# Designing an antibody against an RWD domain-containing protein

Target, an RWD domain-containing protein from the ananassae subgroup: MNHETVQKSDAKMRSSELRTLEILGYPVRIVQSEPRFKVEVIVKSSNFDQVGSPDPRVGCTLLFTCPDQYPQAPPTVRIVKKRNFPDFLDLLMLTEFGRLKGSGRGRQQIVRMVTKARALVEQMARQMKKELRLFQDAEELDVL

Starting Fv, with heavy (HC) and light (LC) chains each numbered sequentially: VH: EVQLVESGGVLVKPGGSLKLSCAASGFKIKRSWISWVRQTPEKRLEWVATIGPISDLLYYTDDVKGRFTVSRDNARNNLFLQMSHLRSEDTGIYYCSRLRLGGYLQFWGRGTTLTVSS VL: DIQMTQSPTSLSVSVGETVTITCRISENSGNYIAWYQQKEGKSPQLLVYAASKLADGVPSRFSGSGSGTQYSLKINSLQSEDFGNYYCQHLLFFPATFGGGTKVEIK

Computed backbone of the complex, before any changes:
Amino acid sequence: MNHETVQKSDAKMRSSELRTLEILGYPVRIVQSEPRFKVEVIVKSSNFDQVGSPDPRVGCTLLFTCPDQYPQAPPTVRIVKKRNFPDFLDLLMLTEFGRLKGSGRGRQQIVRMVTKARALVEQMARQMKKELRLFQDAEELDVL
Amino acid sequence: EVQLVESGGVLVKPGGSLKLSCAASGFKIKRSWISWVRQTPEKRLEWVATIGPISDLLYYTDDVKGRFTVSRDNARNNLFLQMSHLRSEDTGIYYCSRLRLGGYLQFWGRGTTLTVSS
Amino acid sequence: DIQMTQSPTSLSVSVGETVTITCRISENSGNYIAWYQQKEGKSPQLLVYAASKLADGVPSRFSGSGSGTQYSLKINSLQSEDFGNYYCQHLLFFPATFGGGTKVEIK
């Protein structure tokens, strides 16, 4: 397979992957096409945008930078625009992305990372809901 | 009564390190959300960090991530801000404040002044 | 990140005048807006929380209002002890964000 044919196949795979993300309900924004392809994907907990919801809002934006060889080489990913995103969640999320990069060569790695990030964000929102109950209970005791 | 007293602010050269303290009385920090907020020489208020009752929930503004660490000593009812790789932009008055349910800061300390200058 | 634009940056007003300070936010805040007063040489003090609720001990001449992306602090019949700096603040989710401040001076 010549170099030009591989590049066209990779670009087609990227476009298909972004469409998959949009069908799954993730906001996607292409930041840059050259010199390297960059895309932002927004990941939010359930009810994040629901006005009046008492549930914790956890979210971030994932900025992927694709090498020329993507998907044969993994993307780099940065976690930006964090919302209720505690410090340890960075390390946990990047560790999981590292695992997915190791197993995902030649496949749609961005979709898998976004899906994992969503699961972690939802888990974090559930943990924060528990802490808010403790906070509420502690505030009631402070009346005394 | 609720009181918060910050201490440890001094003149430090760029690249230096410093630990600020916040002594709380009238409530238990182990059940509280406590925030560090700084005020720049231009009088802007900037949120720095927040620690919740469960110590794994630590939030930092992006400017300080990797340089600042919040910790607490529940037995002594003290909170700490460990700072490293200080920059001139870190200059300001540092307050600790009790964050209340609903996202507001009700009780503020008197502040401690950090100056980062050559 | 949330952008907060507080206006005006400064005011010169006479005792007895009514003052309105505005805070605009780049996203819907869900009414998680607080207002603070800082007198010269002092720490900030809470005036208003939940957009419109007065903190204990705050005179009734202060009021907060707004919804969505725009919020205001109003001081009716300004008194000489009201001069200082005023800040809006948002925290629906971290990071917390402050407005740039409004300096209120007695004319």

Every structure and effect described here is computed, not measured.

## The antibody loops along the target surface

Design 1. HC L57 lies against target P86, F88, M124 and E131, while LC F94 packs against target N84 and hydrogen-bonds to it through the backbone. What do HC L57F and LC F94Y do together?

Prediction: The rank is about the same, so the starting antibody remains the template. HC F57 additionally reaches target Q127 and M128, while LC Y94 keeps the hydrogen bonds but loses the packing.

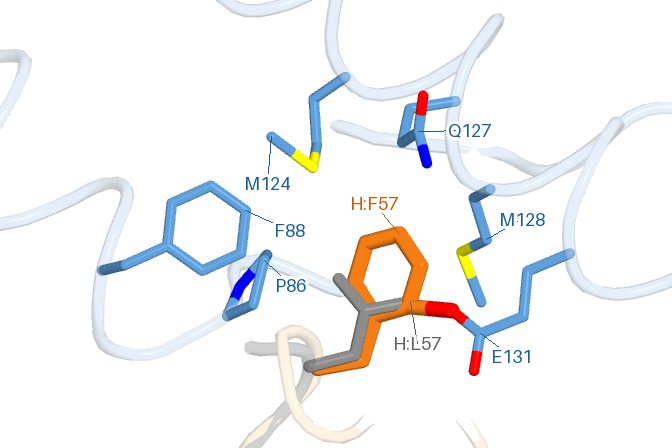
HC L57F with target P86, F88, M124, Q127, M128 and E131 (old side chain gray, new orange, target blue). Only one of the repeated predictions is pictured each time, with dashes for its possible hydrogen bonds; the description keeps to bonds found in a majority of the models.

Design 2. HC R31 only grazes target A138. How does HC R31V fare?

Prediction: It ranks lower and is dropped. No reliable pose emerges, and so faint a contact does not explain the loss.

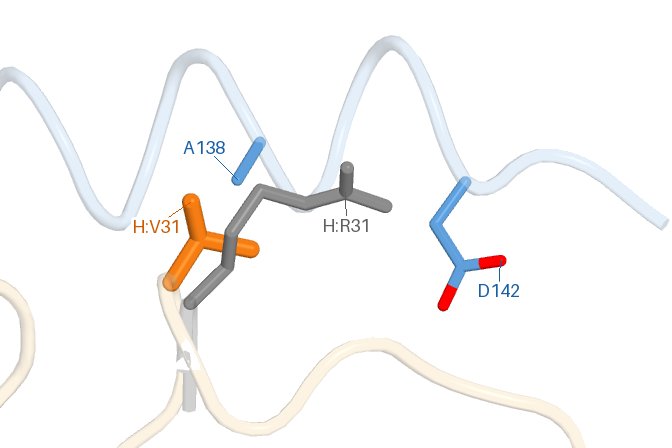
HC R31V with target A138 and D142.

Design 3. What happens with LC F94Y alone, at the contact with target N84?

Prediction: Predicted binding is stronger, and this becomes the template. The backbone bonds persist, HC W33 gains target L132, and HC Y59 gains target M128, although contacts with target E139 are lost. The hydroxyl has no evident partner, so the benefit may be indirect. HC L57F apparently cancels it in design 1.

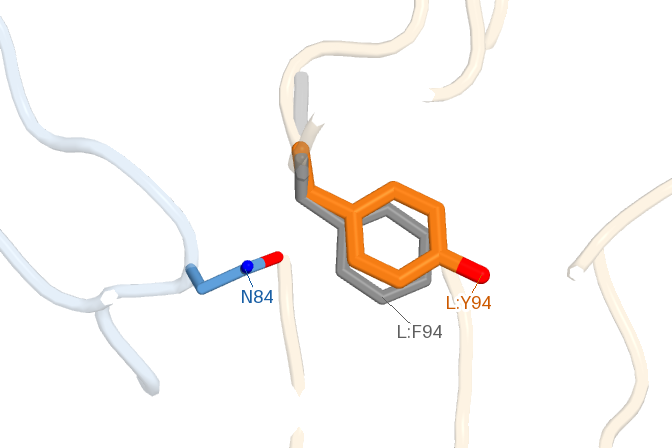
LC F94Y with target N84.

Design 4. HC L58 hydrogen-bonds to target D87, backbone to backbone. What follows from HC L58T?

Prediction: The design ranks far lower, lacks a dependable pose and is set aside. A backbone contact alone does not explain this sensitivity to the side chain.

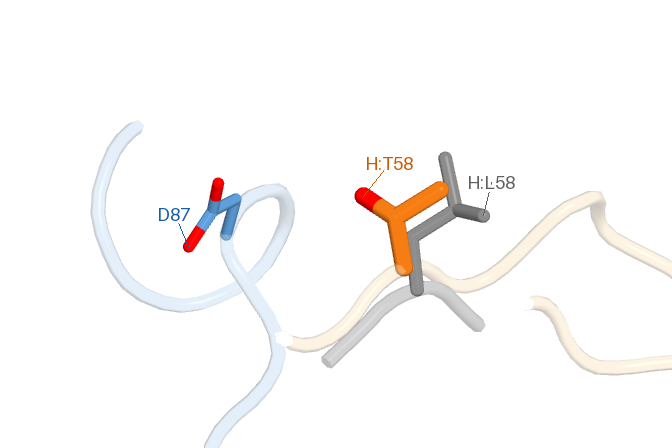
HC L58T with target D87.

Design 5. HC R100 brushes target F135 and E139, and the LC Y94 backbone bonds to target N84. How do HC R100E and LC Y94Q perform?

Prediction: They are predicted to diminish binding sharply and are discarded. The pose is uncertain. Glutamate may repel target E139, or LC 94 may need a ring.

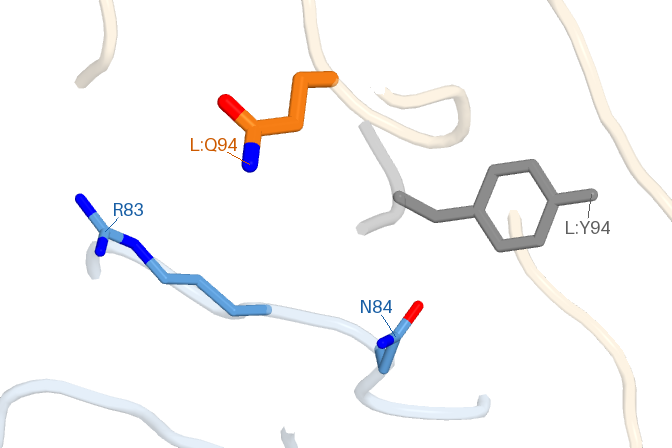
LC Y94Q, drawn on the template's pose, with target R83 and N84.

Design 6. HC W33 rests on target M128, L132 and F135, and LC Y32 hydrogen-bonds to the backbone of target S53. What comes of HC W33Y with LC Y32E?

Prediction: The pair outperforms the template in silico, and both are kept. HC Y33 retains target F135, LC E32 lightly meets target R57, and HC R100 regains its salt bridge to target E139. Either the smaller ring or the complementary charge could be responsible.

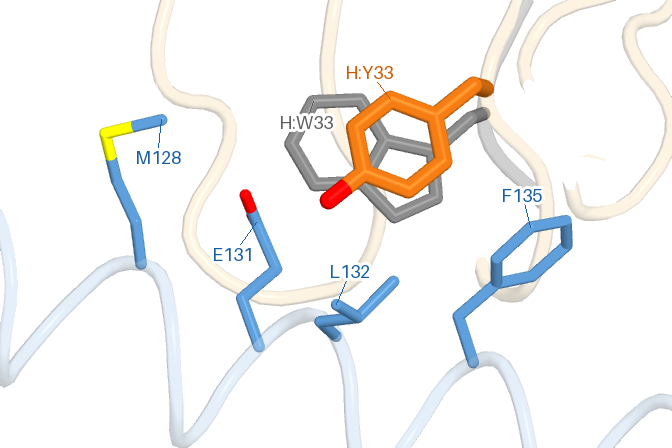
HC W33Y with target M128, E131, L132 and F135.

## The heavy chain at the target's 84–86 loop and C-terminal helix

Design 7. HC Y59 covers target N84, F85, P86 and M128. What does HC Y59D do?

Prediction: Predicted binding is much weaker, so tyrosine stays. No trustworthy pose is found. A short, charged side chain probably cannot replace a ring on this largely nonpolar patch.

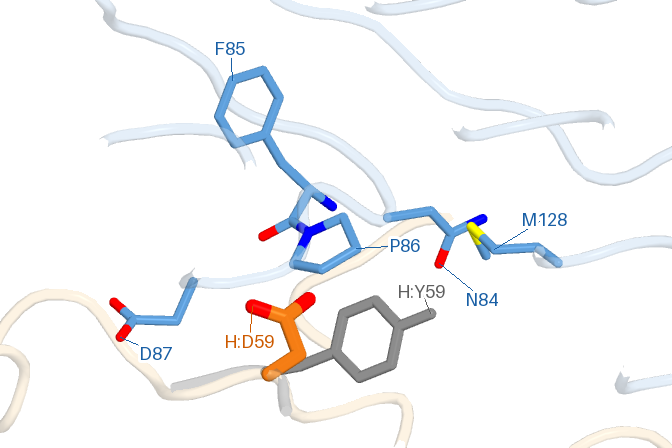
HC Y59D, drawn on the template's pose, with target N84, F85, P86, D87 and M128.

Design 8. HC L58 pairs with the backbone of target D87, and HC L101 touches target F135 and Q136. What about HC L58T with HC L101V?

Prediction: This design ranks higher and becomes the template. HC T58 preserves the backbone bond, and HC V101 adds target E139. Given design 4, threonine's effect seems to depend on context, whether the valine or the substitutions from design 6.

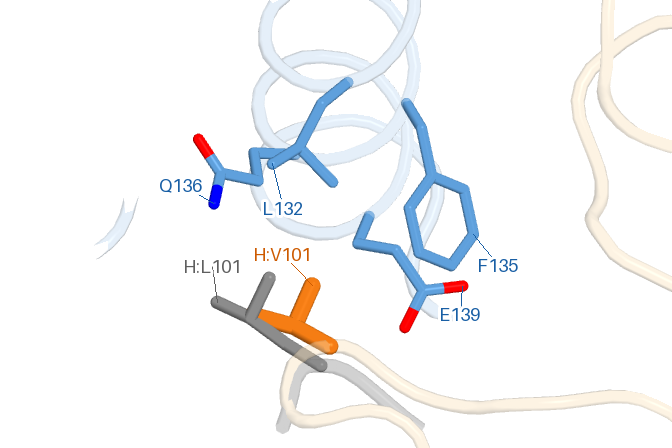
HC L101V with target L132, F135, Q136 and E139.

Design 9. HC S32 and HC L99 each skim target F135. How do HC S32R and HC L99V affect the complex?

Prediction: They are predicted to stabilize it and are carried forward. HC R32 packs against target F135 and A138, hydrogen-bonds to the A138 backbone, and forms salt bridges with E139 and D142. HC V99 stays peripheral. Arginine's match to this acidic stretch is a plausible reason, though neither substitution is tested alone.

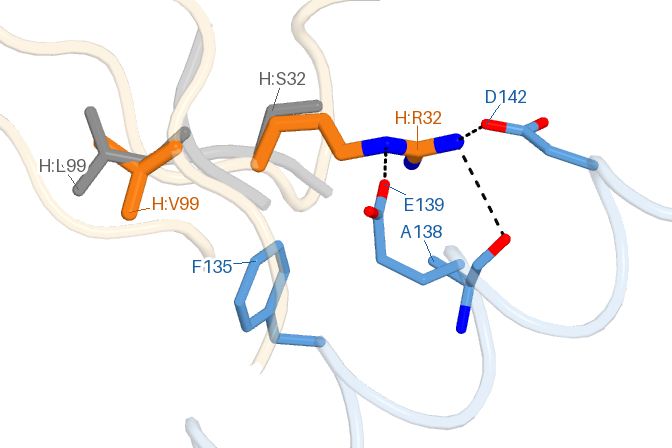
HC S32R and L99V with target F135, A138, E139 and D142.

Design 10. HC R32 bridges target E139 and D142, while HC P53 sits against target E131. What is the effect of HC R32Y with HC P53R?

Prediction: The pair underperforms badly in silico and is rejected. HC Y32 touches target F135 and hydrogen-bonds to D142, and HC R53 contacts target E131, L134 and F135. However, the salt bridges from HC 32 and HC R98 disappear, which may outweigh the gains, including a bridge from HC R31 to target D142.

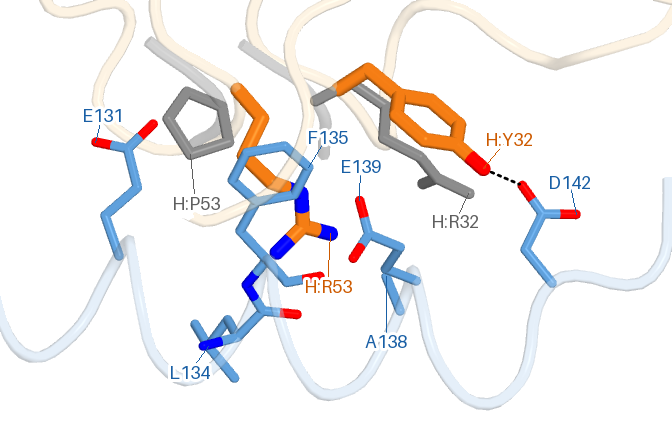
HC R32Y and P53R with target E131, L134, F135, A138, E139 and D142.

Design 11. HC I54 contacts target E131 and L134, and HC S55 hydrogen-bonds to target Q127 and E131. Where do HC I54V and HC S55G rank?

Prediction: They are roughly level with the template, which stands. HC V54 keeps only target E131, and HC G55 makes no lasting contact. The lost interactions may matter little, or be offset by HC L57 reaching target M128.

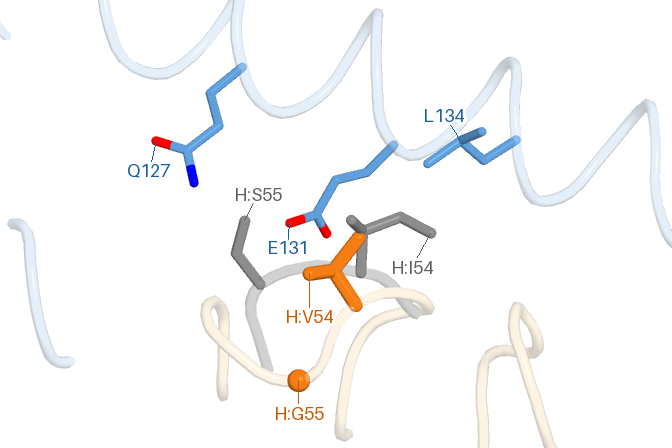
HC I54V and S55G with target Q127, E131 and L134.

## CDR-H2 and the light-chain loops

Design 12. HC L57 meets target P86, M124 and E131, and LC F93 nestles among target F48, R57, R83 and N84. What results from HC L57F with LC F93Y?

Prediction: They are predicted to destabilize the complex greatly, and neither is kept. HC F57 again spreads over more of the target, while LC Y93 hydrogen-bonds to target R83 but loses R57. Other heavy-chain contacts with target L132, F135 and E139 are lost, suggesting that the added bulk shifts the fit.

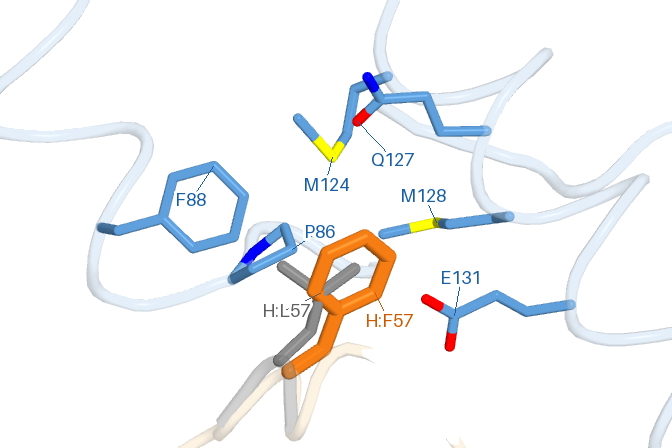
HC L57F with target P86, F88, M124, Q127, M128 and E131.

Design 13. At those same patches, around target P86 and F48, how do HC L57N and LC F93Q fare?

Prediction: They rank far lower, leaving the template unchanged. HC N57 hydrogen-bonds to target E131 but leaves M124, and LC Q93 retains only target R83. The salt bridge from LC E32 to target R57 also goes. Polar amides probably replace the hydrophobic packing poorly.

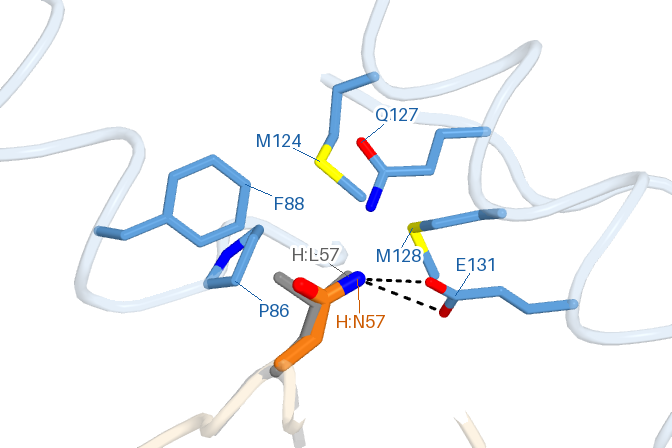
HC L57N with target P86, F88, M124, Q127, M128 and E131.

Design 14. LC G30 just reaches target V51, and LC L92 lightly contacts target R57 and N84. What do LC G30R and LC L92V bring?

Prediction: Predicted binding is essentially unchanged, and neither is adopted. LC V92 packs against target R57. LC R30 bonds to the target F48 backbone and forms a salt bridge with D49, but repulsion from nearby target R57 may cancel the benefit.

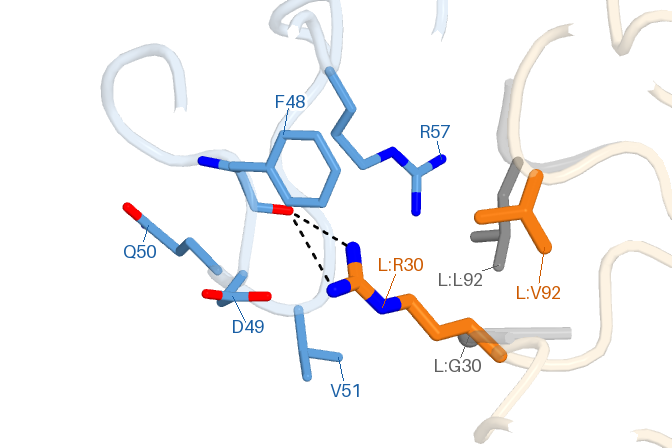
LC G30R and L92V with target F48, D49, Q50, V51 and R57.

Design 15. HC Y59 lies across target N84, F85 and P86. How does HC Y59I compare?

Prediction: It underperforms heavily in silico and is dropped. No convincing pose remains. Hydrophobicity alone seems insufficient here, and the flat ring may be what fits.

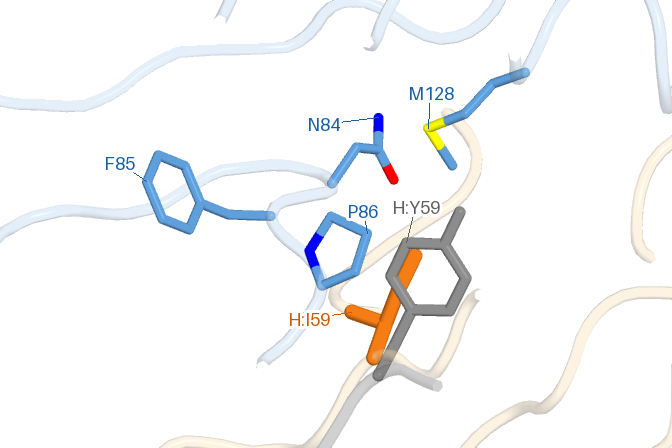
HC Y59I, drawn on the template's pose, with target N84, F85, P86 and M128.

Design 16. HC I54 leans on target E131 and L134. What happens with HC I54T?

Prediction: The rank hardly moves, and the template is retained. HC T54 gains a hydrogen bond to target E131 as HC S55 loses its bonds to that residue, perhaps an even trade.

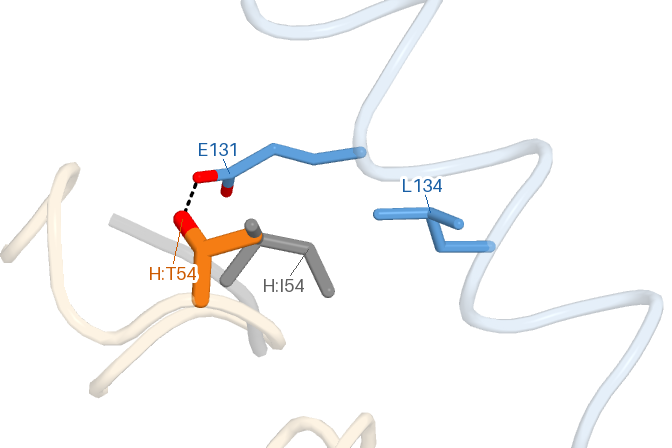
HC I54T with target E131 and L134.

Design 17. HC L57 touches target P86, M124 and E131, and HC Y59 spans target N84 to P86. What do HC L57I and HC Y59Q do?

Prediction: Predicted binding is far weaker, and both are discarded. HC I57 contacts only target P86 and F88. HC Q59 hydrogen-bonds to the backbone of target F85 and D87 but packs only against P86. The new bonds apparently cannot make up for the lost packing.

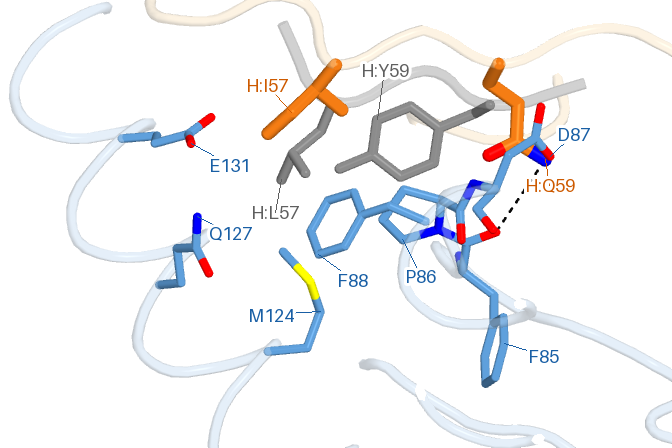
HC L57I and Y59Q with target F85, P86, D87, F88, M124, Q127 and E131.

## The whole interface

Design 9 is the best overall and ranks far higher than the start, with a confidently predicted interface. It carries HC S32R, W33Y, L58T, L99V and L101V, plus LC Y32E and F94Y.

Final sequence: VH: EVQLVESGGVLVKPGGSLKLSCAASGFKIKRRYISWVRQTPEKRLEWVATIGPISDLTYYTDDVKGRFTVSRDNARNNLFLQMSHLRSEDTGIYYCSRVRVGGYLQFWGRGTTLTVSS VL: DIQMTQSPTSLSVSVGETVTITCRISENSGNEIAWYQQKEGKSPQLLVYAASKLADGVPSRFSGSGSGTQYSLKINSLQSEDFGNYYCQHLLFYPATFGGGTKVEIK

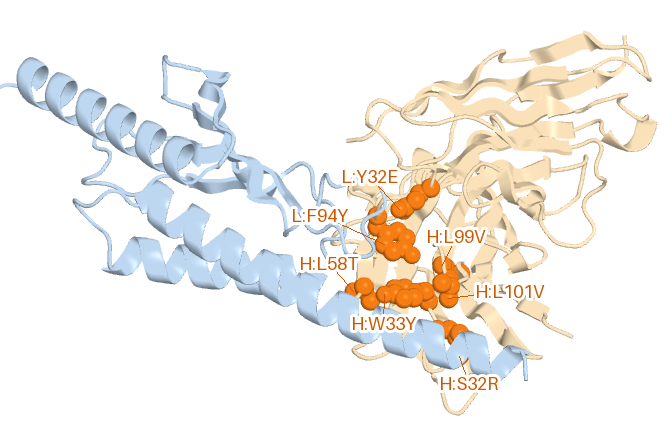
The final complex, with the target pale blue, the binder pale orange and substituted side chains as orange spheres.

Along the target's C-terminal helix, the predictions favor positive charge, with HC R32, R98 and R100 facing the acidic patch at target E139 and D142. HC Y33 and V101 supply aromatic and compact hydrophobic packing around target F135. The target's basic R57 and R83 are met by acidic LC E32 and E27.

Around target residues 83–87, the predictions favor tyrosine at HC 59, leucine at HC 57, phenylalanine at LC 93 and tyrosine at LC 94, with backbone hydrogen bonds from HC 58 and LC 94. Only LC F94Y shows a benefit on its own, as the other gains come in pairs. HC 54 and 55 and LC 30 and 92 tolerate the substitutions tried.

The predictions argue against replacing HC Y59 or removing arginine at HC 31, 32 or 100, and against bulkier or more polar residues at HC 57 and LC 93, though most of this evidence also comes from pairs. They favor preserving close packing and complementary charge over simply adding contacts.